Client: The target is the DUF559 domain-containing protein from Rothia aerolata: MSPHSESVGESITRYRLHEFGFPAPEEQVSIRTPYGLFRPDFIWRDLRVILEFDGRGKYQDYGDTQQALIRERDREKALANQGWIIVRVNWESVYLYPERLARDLKRAFVRARKL

The starting minibinder is: QSSSSSSSSTEEIFKELIEALEAMSDDLAAKPPRNPGPDEKKEEKAFLKFLEYLVKKYPGHKELKELYKSFKKKINQ

This is the structural model for those sequences.
Amino acid sequence: MSPHSESVGESITRYRLHEFGFPAPEEQVSIRTPYGLFRPDFIWRDLRVILEFDGRGKYQDYGDTQQALIRERDREKALANQGWIIVRVNWESVYLYPERLARDLKRAFVRARKL
Amino acid sequence: QSSSSSSSSTEEIFKELIEALEAMSDDLAAKPPRNPGPDEKKEEKAFLKFLEYLVKKYPGHKELKELYKSFKKKINQ
Repeated sequence: MSPHSESVGESITRYRLHEFGFPAPEEQVSIRTPYGLFRPDFIWRDLRVILEFDGRGKYQDYGDTQQALIRERDREKALANQGWIIVRVNWESVYLYPERLARDLKRAFVRARKL
Repeated sequence: QSSSSSSSSTEEIFKELIEALEAMSDDLAAKPPRNPGPDEKKEEKAFLKFLEYLVKKYPGHKELKELYKSFKKKINQ
């Protein structure tokens, strides 16, 4: 229930994608997985590339962090088995080191086109 | 708030960015007084540096300057 912290990261990421000249992604697109529907933050369906803004573990109580991490890994493995390439970006990269995001995403695009 | 447009311009992306940044500043002002962890403090500083970057890139944008100054004050309390 942190509607603004996730949306801020997504907005800055969207700005960075535009700043570096990447193709506009789709948003609000659900894809089917063995674990149900998954809605990535940013998706390039033709390339099978997903970009996720990683808000996990930054602002959480001690509680169920391990369980949430396990579920996230399982979901990412399922997506990878379906041929998706998942790039994750955190606040540090988006705010301070956007060239890391650009490099990681360019590598993902190259890989997606060869697979 | 209008997402009916498919041709996103720099102006539209920037406008949505500023609205999101203002919402983040309001969220922090509404937070109860808690001691954020080290990773949260690092995020706040990174956010401030991003605002500073935008103020330098768009020096005529008064709204950005006001947001930067307000947020900087909030995190230094």

Consultant: Every structure and binding effect here is a computed prediction, not a measurement.

Client: What's the predicted verdict on Phe50Gln in the binder?

Consultant: Strongly unfavorable, with much weaker binding expected. Phe50, on the binder's second helix, nestles among the target's Ile12, Tyr15, Arg16 and Tyr95. The mutant has no reliable placement, and a polar amide probably suits this largely hydrophobic site poorly.

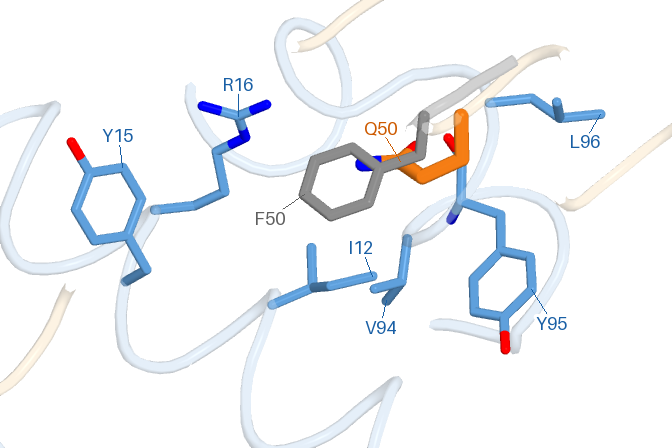
Phe50Gln near the target's Ile12, Tyr15, Arg16 and Tyr95, with the old side chain gray, the new one orange and target residues blue. Dashes in these pictures mark polar contacts in a single prediction; a bond that most other predictions lack is treated as absent in the text.

Client: Does Phe50Val reduce predicted affinity?

Consultant: Yes, sharply. Valine still meets the target's Ile12 and Tyr95 but loses Tyr15 and Arg16. It is hydrophobic, but apparently too short to span the site.

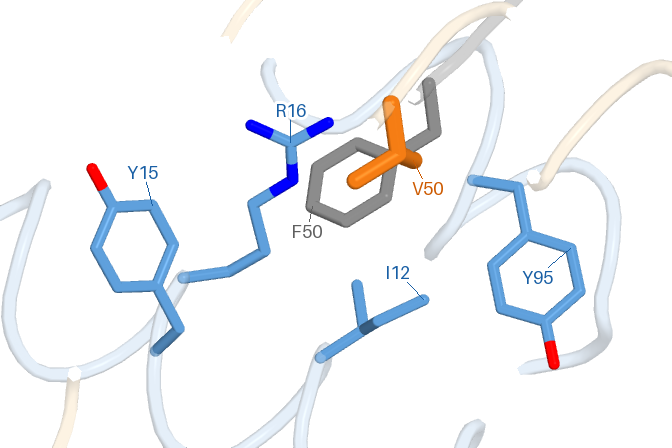
Phe50Val with the target's Ile12, Tyr15, Arg16 and Tyr95.

Client: True or false: with Lys31Asp, Ala46Val, Lys57Leu and Tyr58Asp, predicted binding falls below the baseline, our best design so far.

Consultant: True, far below. Binder positions 57 and 58 lose their hydrogen bonds to the target's Tyr15, and 57 loses its salt bridge with Glu19. Val46 adds contact with the target's Trp91, while Asp31 stays off the interface. The lost polar links are plausible culprits, but no mutation is isolated.

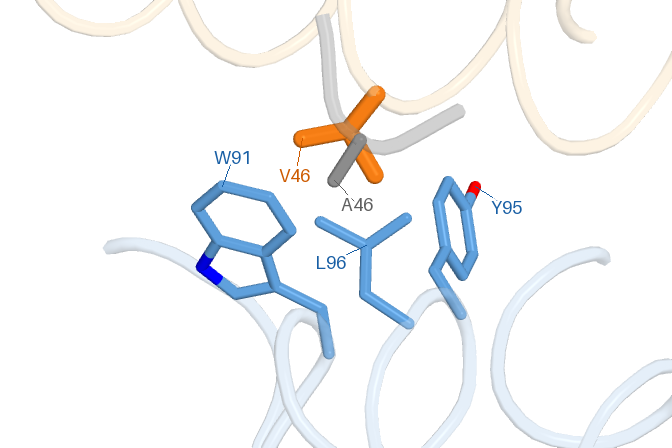
Ala46Val with the target's Trp91, Tyr95 and Leu96.

Client: Is Phe50Ile bad news for predicted binding?

Consultant: Yes, it suffers badly, and the complex cannot be modelled with confidence. A branched side chain seems a poor substitute for the flat ring between the target's Ile12 and Tyr95.

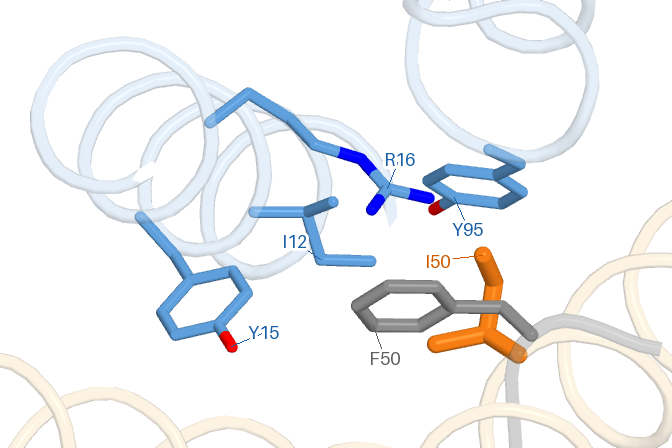
Phe50Ile with the target's Ile12, Tyr15, Arg16 and Tyr95.

Client: Characterise the outcome of Leu54His.

Consultant: Predicted binding is impaired. On the second helix, histidine keeps leucine's contact with the target's Tyr15 and adds a hydrogen bond to it. However, the binder's Tyr58 and Tyr53 lose theirs to the target's Tyr15 and Glu19, respectively, which may outweigh the gain.

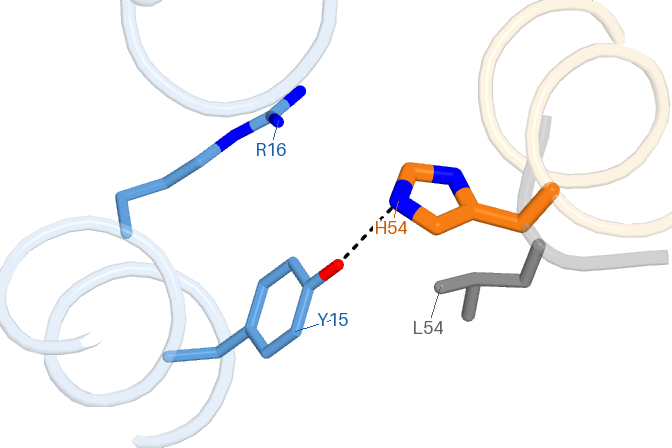
Leu54His with the target's Tyr15 and Arg16.

Client: Is the Phe50Trp mutant stronger or weaker than the baseline?

Consultant: Much weaker, by prediction, with no dependable binding arrangement. Tryptophan is aromatic, but its double ring may be too bulky for the space phenylalanine occupies.

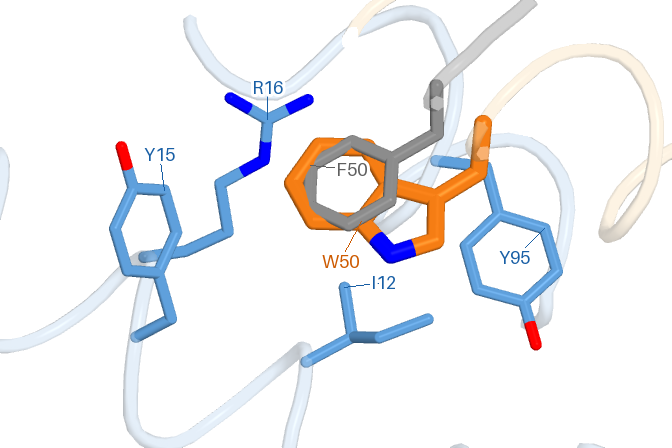
Phe50Trp with the target's Ile12, Tyr15, Arg16 and Tyr95.

Client: What's the verdict on Glu40Asn?

Consultant: Favorable: stronger binding is predicted, so this becomes the baseline. Neither side chain, early in the second helix, keeps steady contact with the target. The binder shifts, and its Ala46 now touches the target's Trp91, but the contacts don't clearly explain the gain.

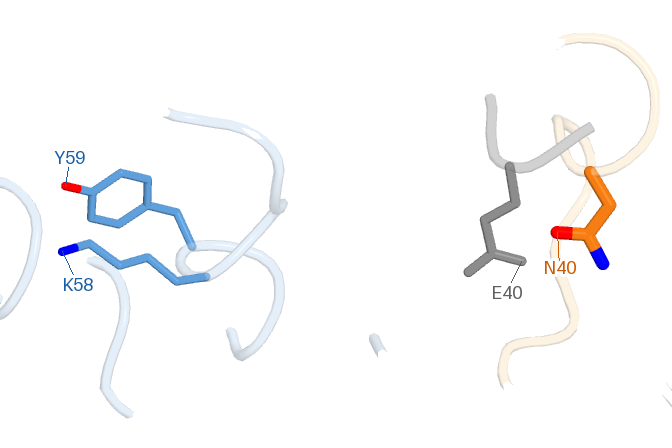
Glu40Asn with the target's Lys58 and Tyr59.

Client: Does Leu17Ala lower the modelled affinity?

Consultant: Yes, greatly. Leu17, on the binder's first helix, lies against the target's Ile12 and Tyr15. Alanine reaches only Tyr15, probably leaving a gap that new contact between the binder's Phe14 and that tyrosine cannot offset.

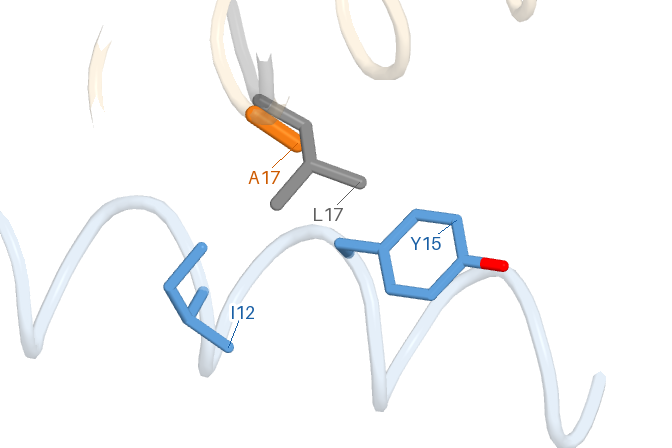
Leu17Ala with the target's Ile12 and Tyr15.

Client: True or false: with Ala46Asp, the binder no longer matches the baseline.

Consultant: False; it is predicted to bind better, and the mutation is kept. Ala46, on the second helix, touches the target's Trp91, Tyr95 and Leu96. Aspartate retains Leu96, gives up the others and hydrogen-bonds to Tyr59 in a target loop. That polar partner probably makes a carboxylate worthwhile beside the hydrophobic patch.

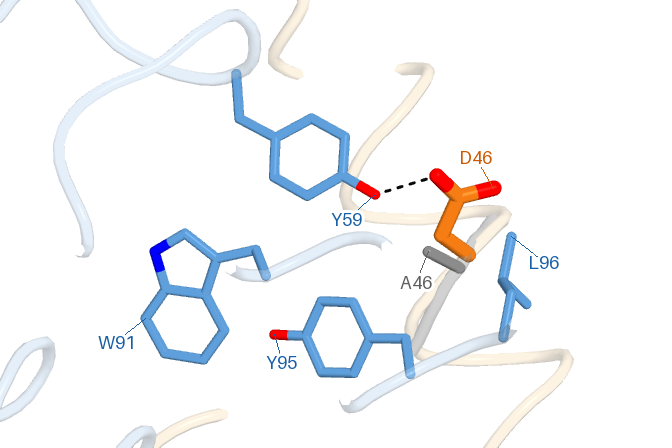
Ala46Asp with the target's Tyr59, Trp91, Tyr95 and Leu96.

Client: Is Asp39Trp bad news?

Consultant: No, the prediction is neutral, and the baseline stays. Asp39, in a binder loop, touches the target's Lys58 and Tyr59, whereas tryptophan finds no lasting partner. Those contacts seem dispensable.

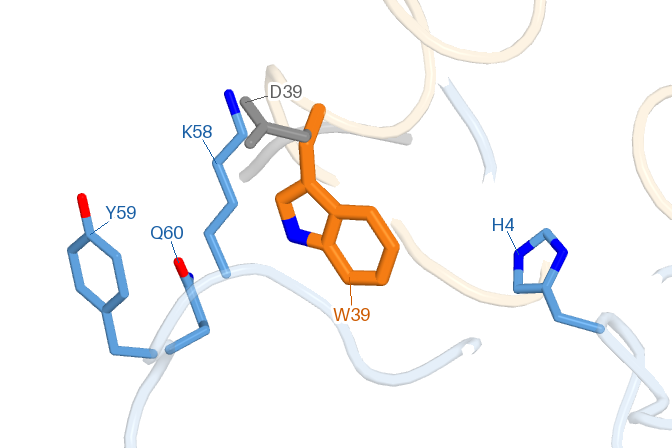
Asp39Trp with the target's His4, Lys58, Tyr59 and Gln60.

Client: Characterise the outcome of Phe47Lys.

Consultant: Severely impaired binding is predicted. Both side chains reach the target's Tyr95 from the second helix, but with lysine the binder shifts and its Met24 leaves the target's Trp91. A flexible, charged chain probably supports this region less well than a ring.

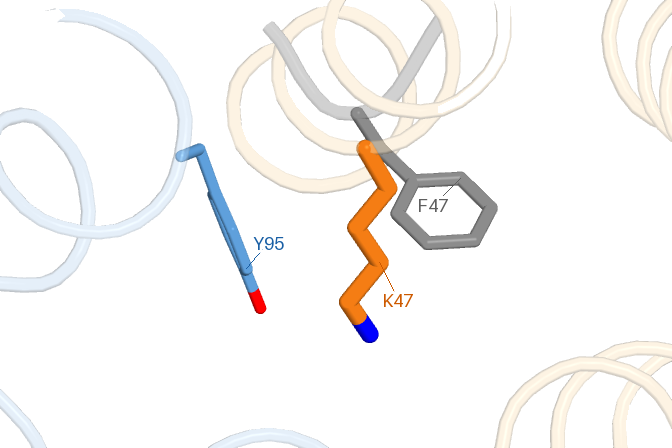
Phe47Lys with the target's Tyr95.

Client: Is the Phe50Tyr mutant stronger or weaker than the baseline?

Consultant: Far weaker in the model. Tyrosine retains the target's Ile12, Arg16 and Tyr95, though the binder's Leu54 loses touch with the target's Tyr15. Those contacts hardly explain such a drop. With the other replacements, it suggests a site that fits phenylalanine closely and cannot accommodate even an added hydroxyl.

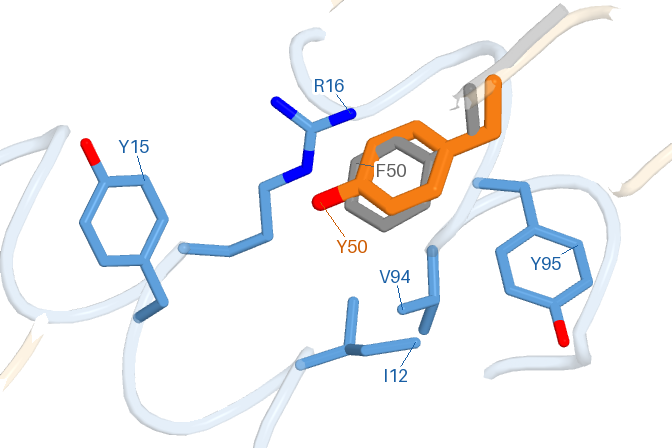
Phe50Tyr with the target's Ile12, Tyr15, Arg16, Val94 and Tyr95.

Client: What's the verdict on Phe47Leu?

Consultant: Unfavorable: predicted binding weakens, though less than with lysine. Leucine still touches the target's Tyr95, and contacts even appear elsewhere. I infer that hydrophobicity helps here, but the broad aromatic ring fits better.

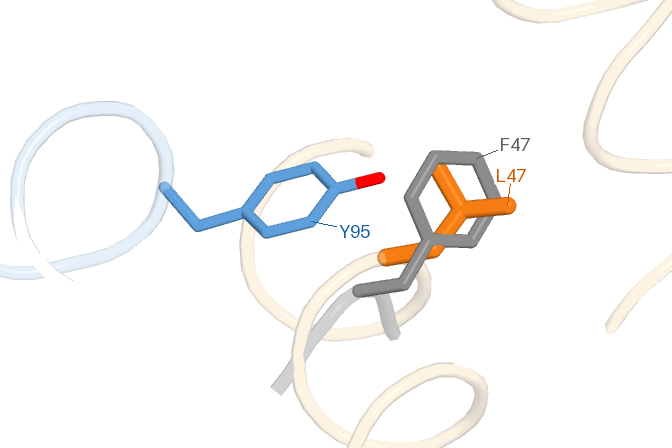
Phe47Leu with the target's Tyr95.

Client: Do Ser5Gly, Ile13Phe, Glu16Asp and Met24Arg together reduce affinity?

Consultant: Yes, the prediction is that they do. On the first helix, Phe13 trades the target's Tyr15 for Arg14, and the shorter Asp16 loses the salt bridge to Arg14. The binder's Thr10 also loses its hydrogen bond to the target's His18. Arg24 gains one to the target's Tyr95, and Gly5 makes no steady contact. Blame can't be assigned individually.

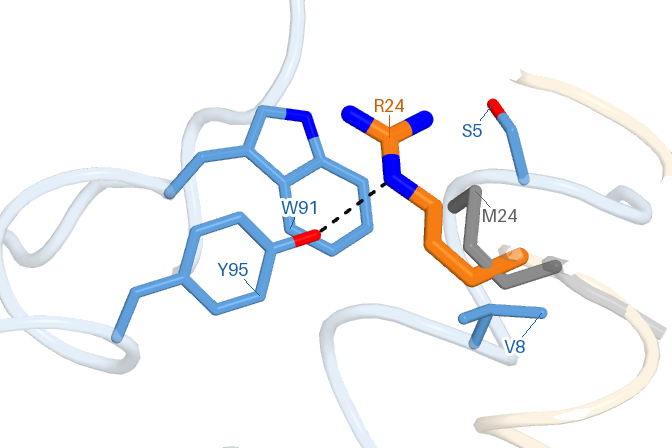
Met24Arg with the target's Ser5, Val8, Trp91 and Tyr95.

Client: True or false: with Glu16Phe, Leu17Ala, Tyr53Asn and Tyr58Trp, the binder falls short of the baseline.

Consultant: True; predicted binding is far poorer, with no trustworthy placement. The replaced side chains provide the salt bridge to the target's Arg14, packing against Ile12, and hydrogen bonds to Glu19 and Tyr15. Leu17Ala is very costly alone, so the others' share is unclear.

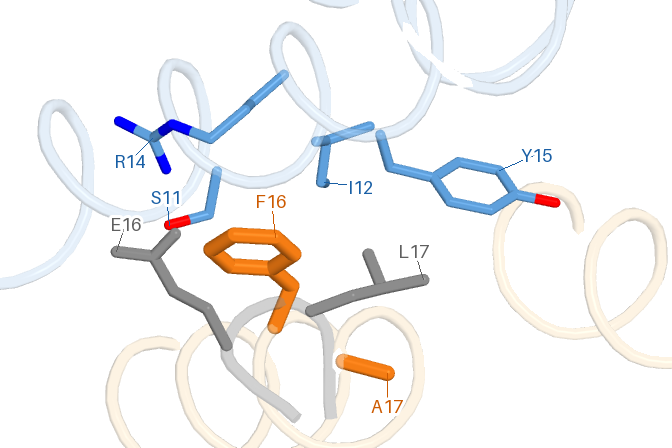
Glu16Phe and Leu17Ala, overlaid on the earlier design's pose, with the target's Ser11, Ile12, Arg14 and Tyr15.

Client: Is Pro33Ala bad news?

Consultant: No, predicted binding is about the same, and proline stays. Neither residue in this binder loop engages the target steadily, which fits the neutral result.

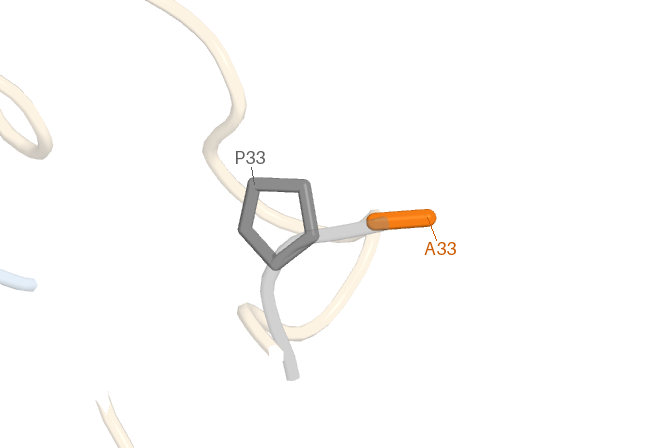
Pro33Ala, with the old binder overlaid on the new pose and no target residue close enough to draw.

Client: Characterise the outcome of Leu17Phe.

Consultant: Modelled binding is impaired. The ring keeps the target's Ile12 and Tyr15, but the binder's Ile13 loses that tyrosine as its Phe14 gains it. Since alanine also loses ground, leucine's intermediate size seems the best fit.

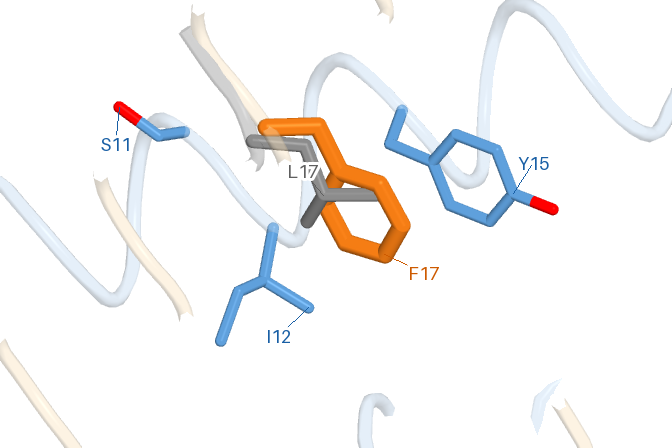
Leu17Phe with the target's Ser11, Ile12 and Tyr15.

Client: Is the mutant with Phe14Leu, Ala23Ile, Met24Gln and Glu66Ala stronger or weaker than the baseline?

Consultant: Stronger, by prediction, so all four carry forward. On the first helix, Leu14 settles against the target's Tyr15, which phenylalanine only grazes, and Ile23 meets Val8 where alanine meets His4. Gln24 keeps the target's Val8 and Trp91 and adds a hydrogen bond to Tyr95. Ala66, on the third helix, makes no steady contact. Better packing and the added bond may both help, but no mutation can take sole credit.

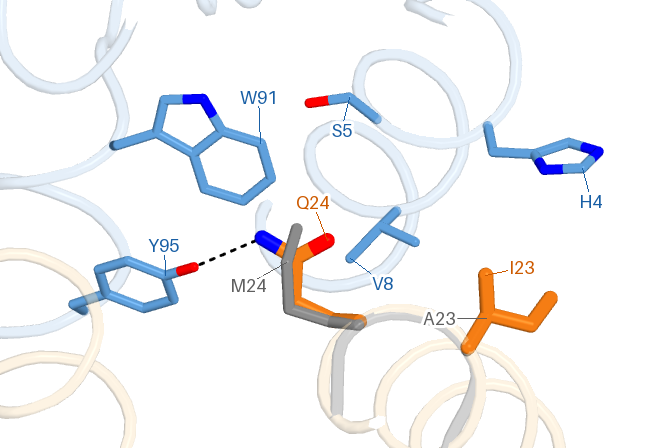
Met24Gln and Ala23Ile with the target's His4, Ser5, Val8, Trp91 and Tyr95.

Client: What's the verdict on Leu17Tyr, Gln24Arg, Arg34Asp and Glu43Asp?

Consultant: Very unfavorable: much weaker binding is predicted, and the binder's placement is uncertain. In the baseline, Gln24 and Glu43 both hydrogen-bond to the target's Tyr95, while Arg34 has no steady target partner. Disturbing those bonds or crowding Leu17's site could be responsible, but the effects can't be separated.

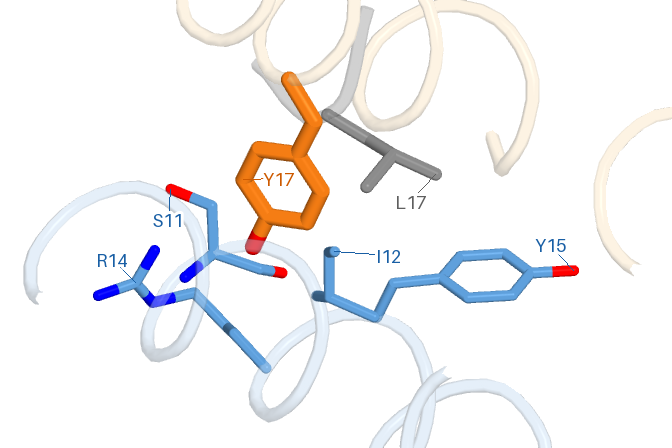
Leu17Tyr, overlaid on the earlier design's pose, with the target's Ser11, Ile12, Arg14 and Tyr15.

Client: Which design is best overall?

Consultant: The one carrying Phe14Leu, Ala23Ile, Met24Gln, Glu40Asn, Ala46Asp and Glu66Ala. It is predicted to bind far better than the start, with a confidently modelled interface: QSSSSSSSSTEEILKELIEALEIQSDDLAAKPPRNPGPDNKKEEKDFLKFLEYLVKKYPGHKELKALYKSFKKKINQ

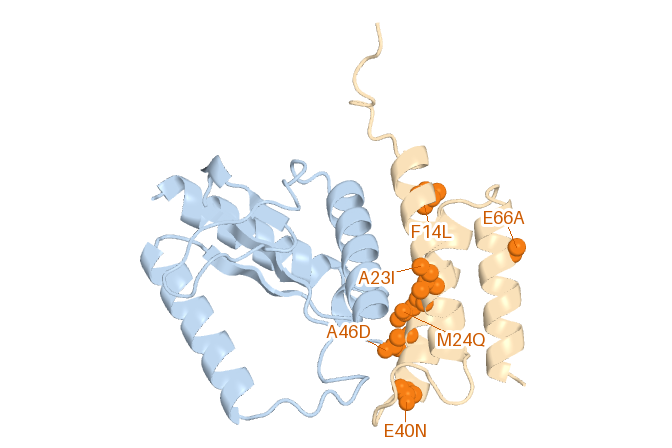
The final complex, with the target pale blue, the binder pale orange and side chains that differ from the start as orange spheres.

Client: What does this target want from a binder?

Consultant: The predictions favor closely fitted hydrophobic side chains over the target's Ile12, Tyr15 and Tyr95. On the binder, that means phenylalanine at 50 and 47, and leucine at 17 and 54. Leu14, Ile23 and Gln24 extend the fit toward the target's Tyr15, Val8 and Tyr95, though they are supported only as a group.

Around that core, the predictions favor polar partners. The binder's Asp46 bonds to the target's Tyr59, and Asn40 helps without steady contact. The best design also pairs binder Thr10 with target His18, Glu16 with Arg14, Glu43 with Tyr95, Tyr53 and Lys57 with Glu19, and Tyr58 with Tyr15, although none of these is tested alone.

They argue against replacing the binder's Phe50, even with another aromatic, shrinking or enlarging Leu17, putting a charge at 47, or gaining a hydrogen bond at the expense of neighboring ones.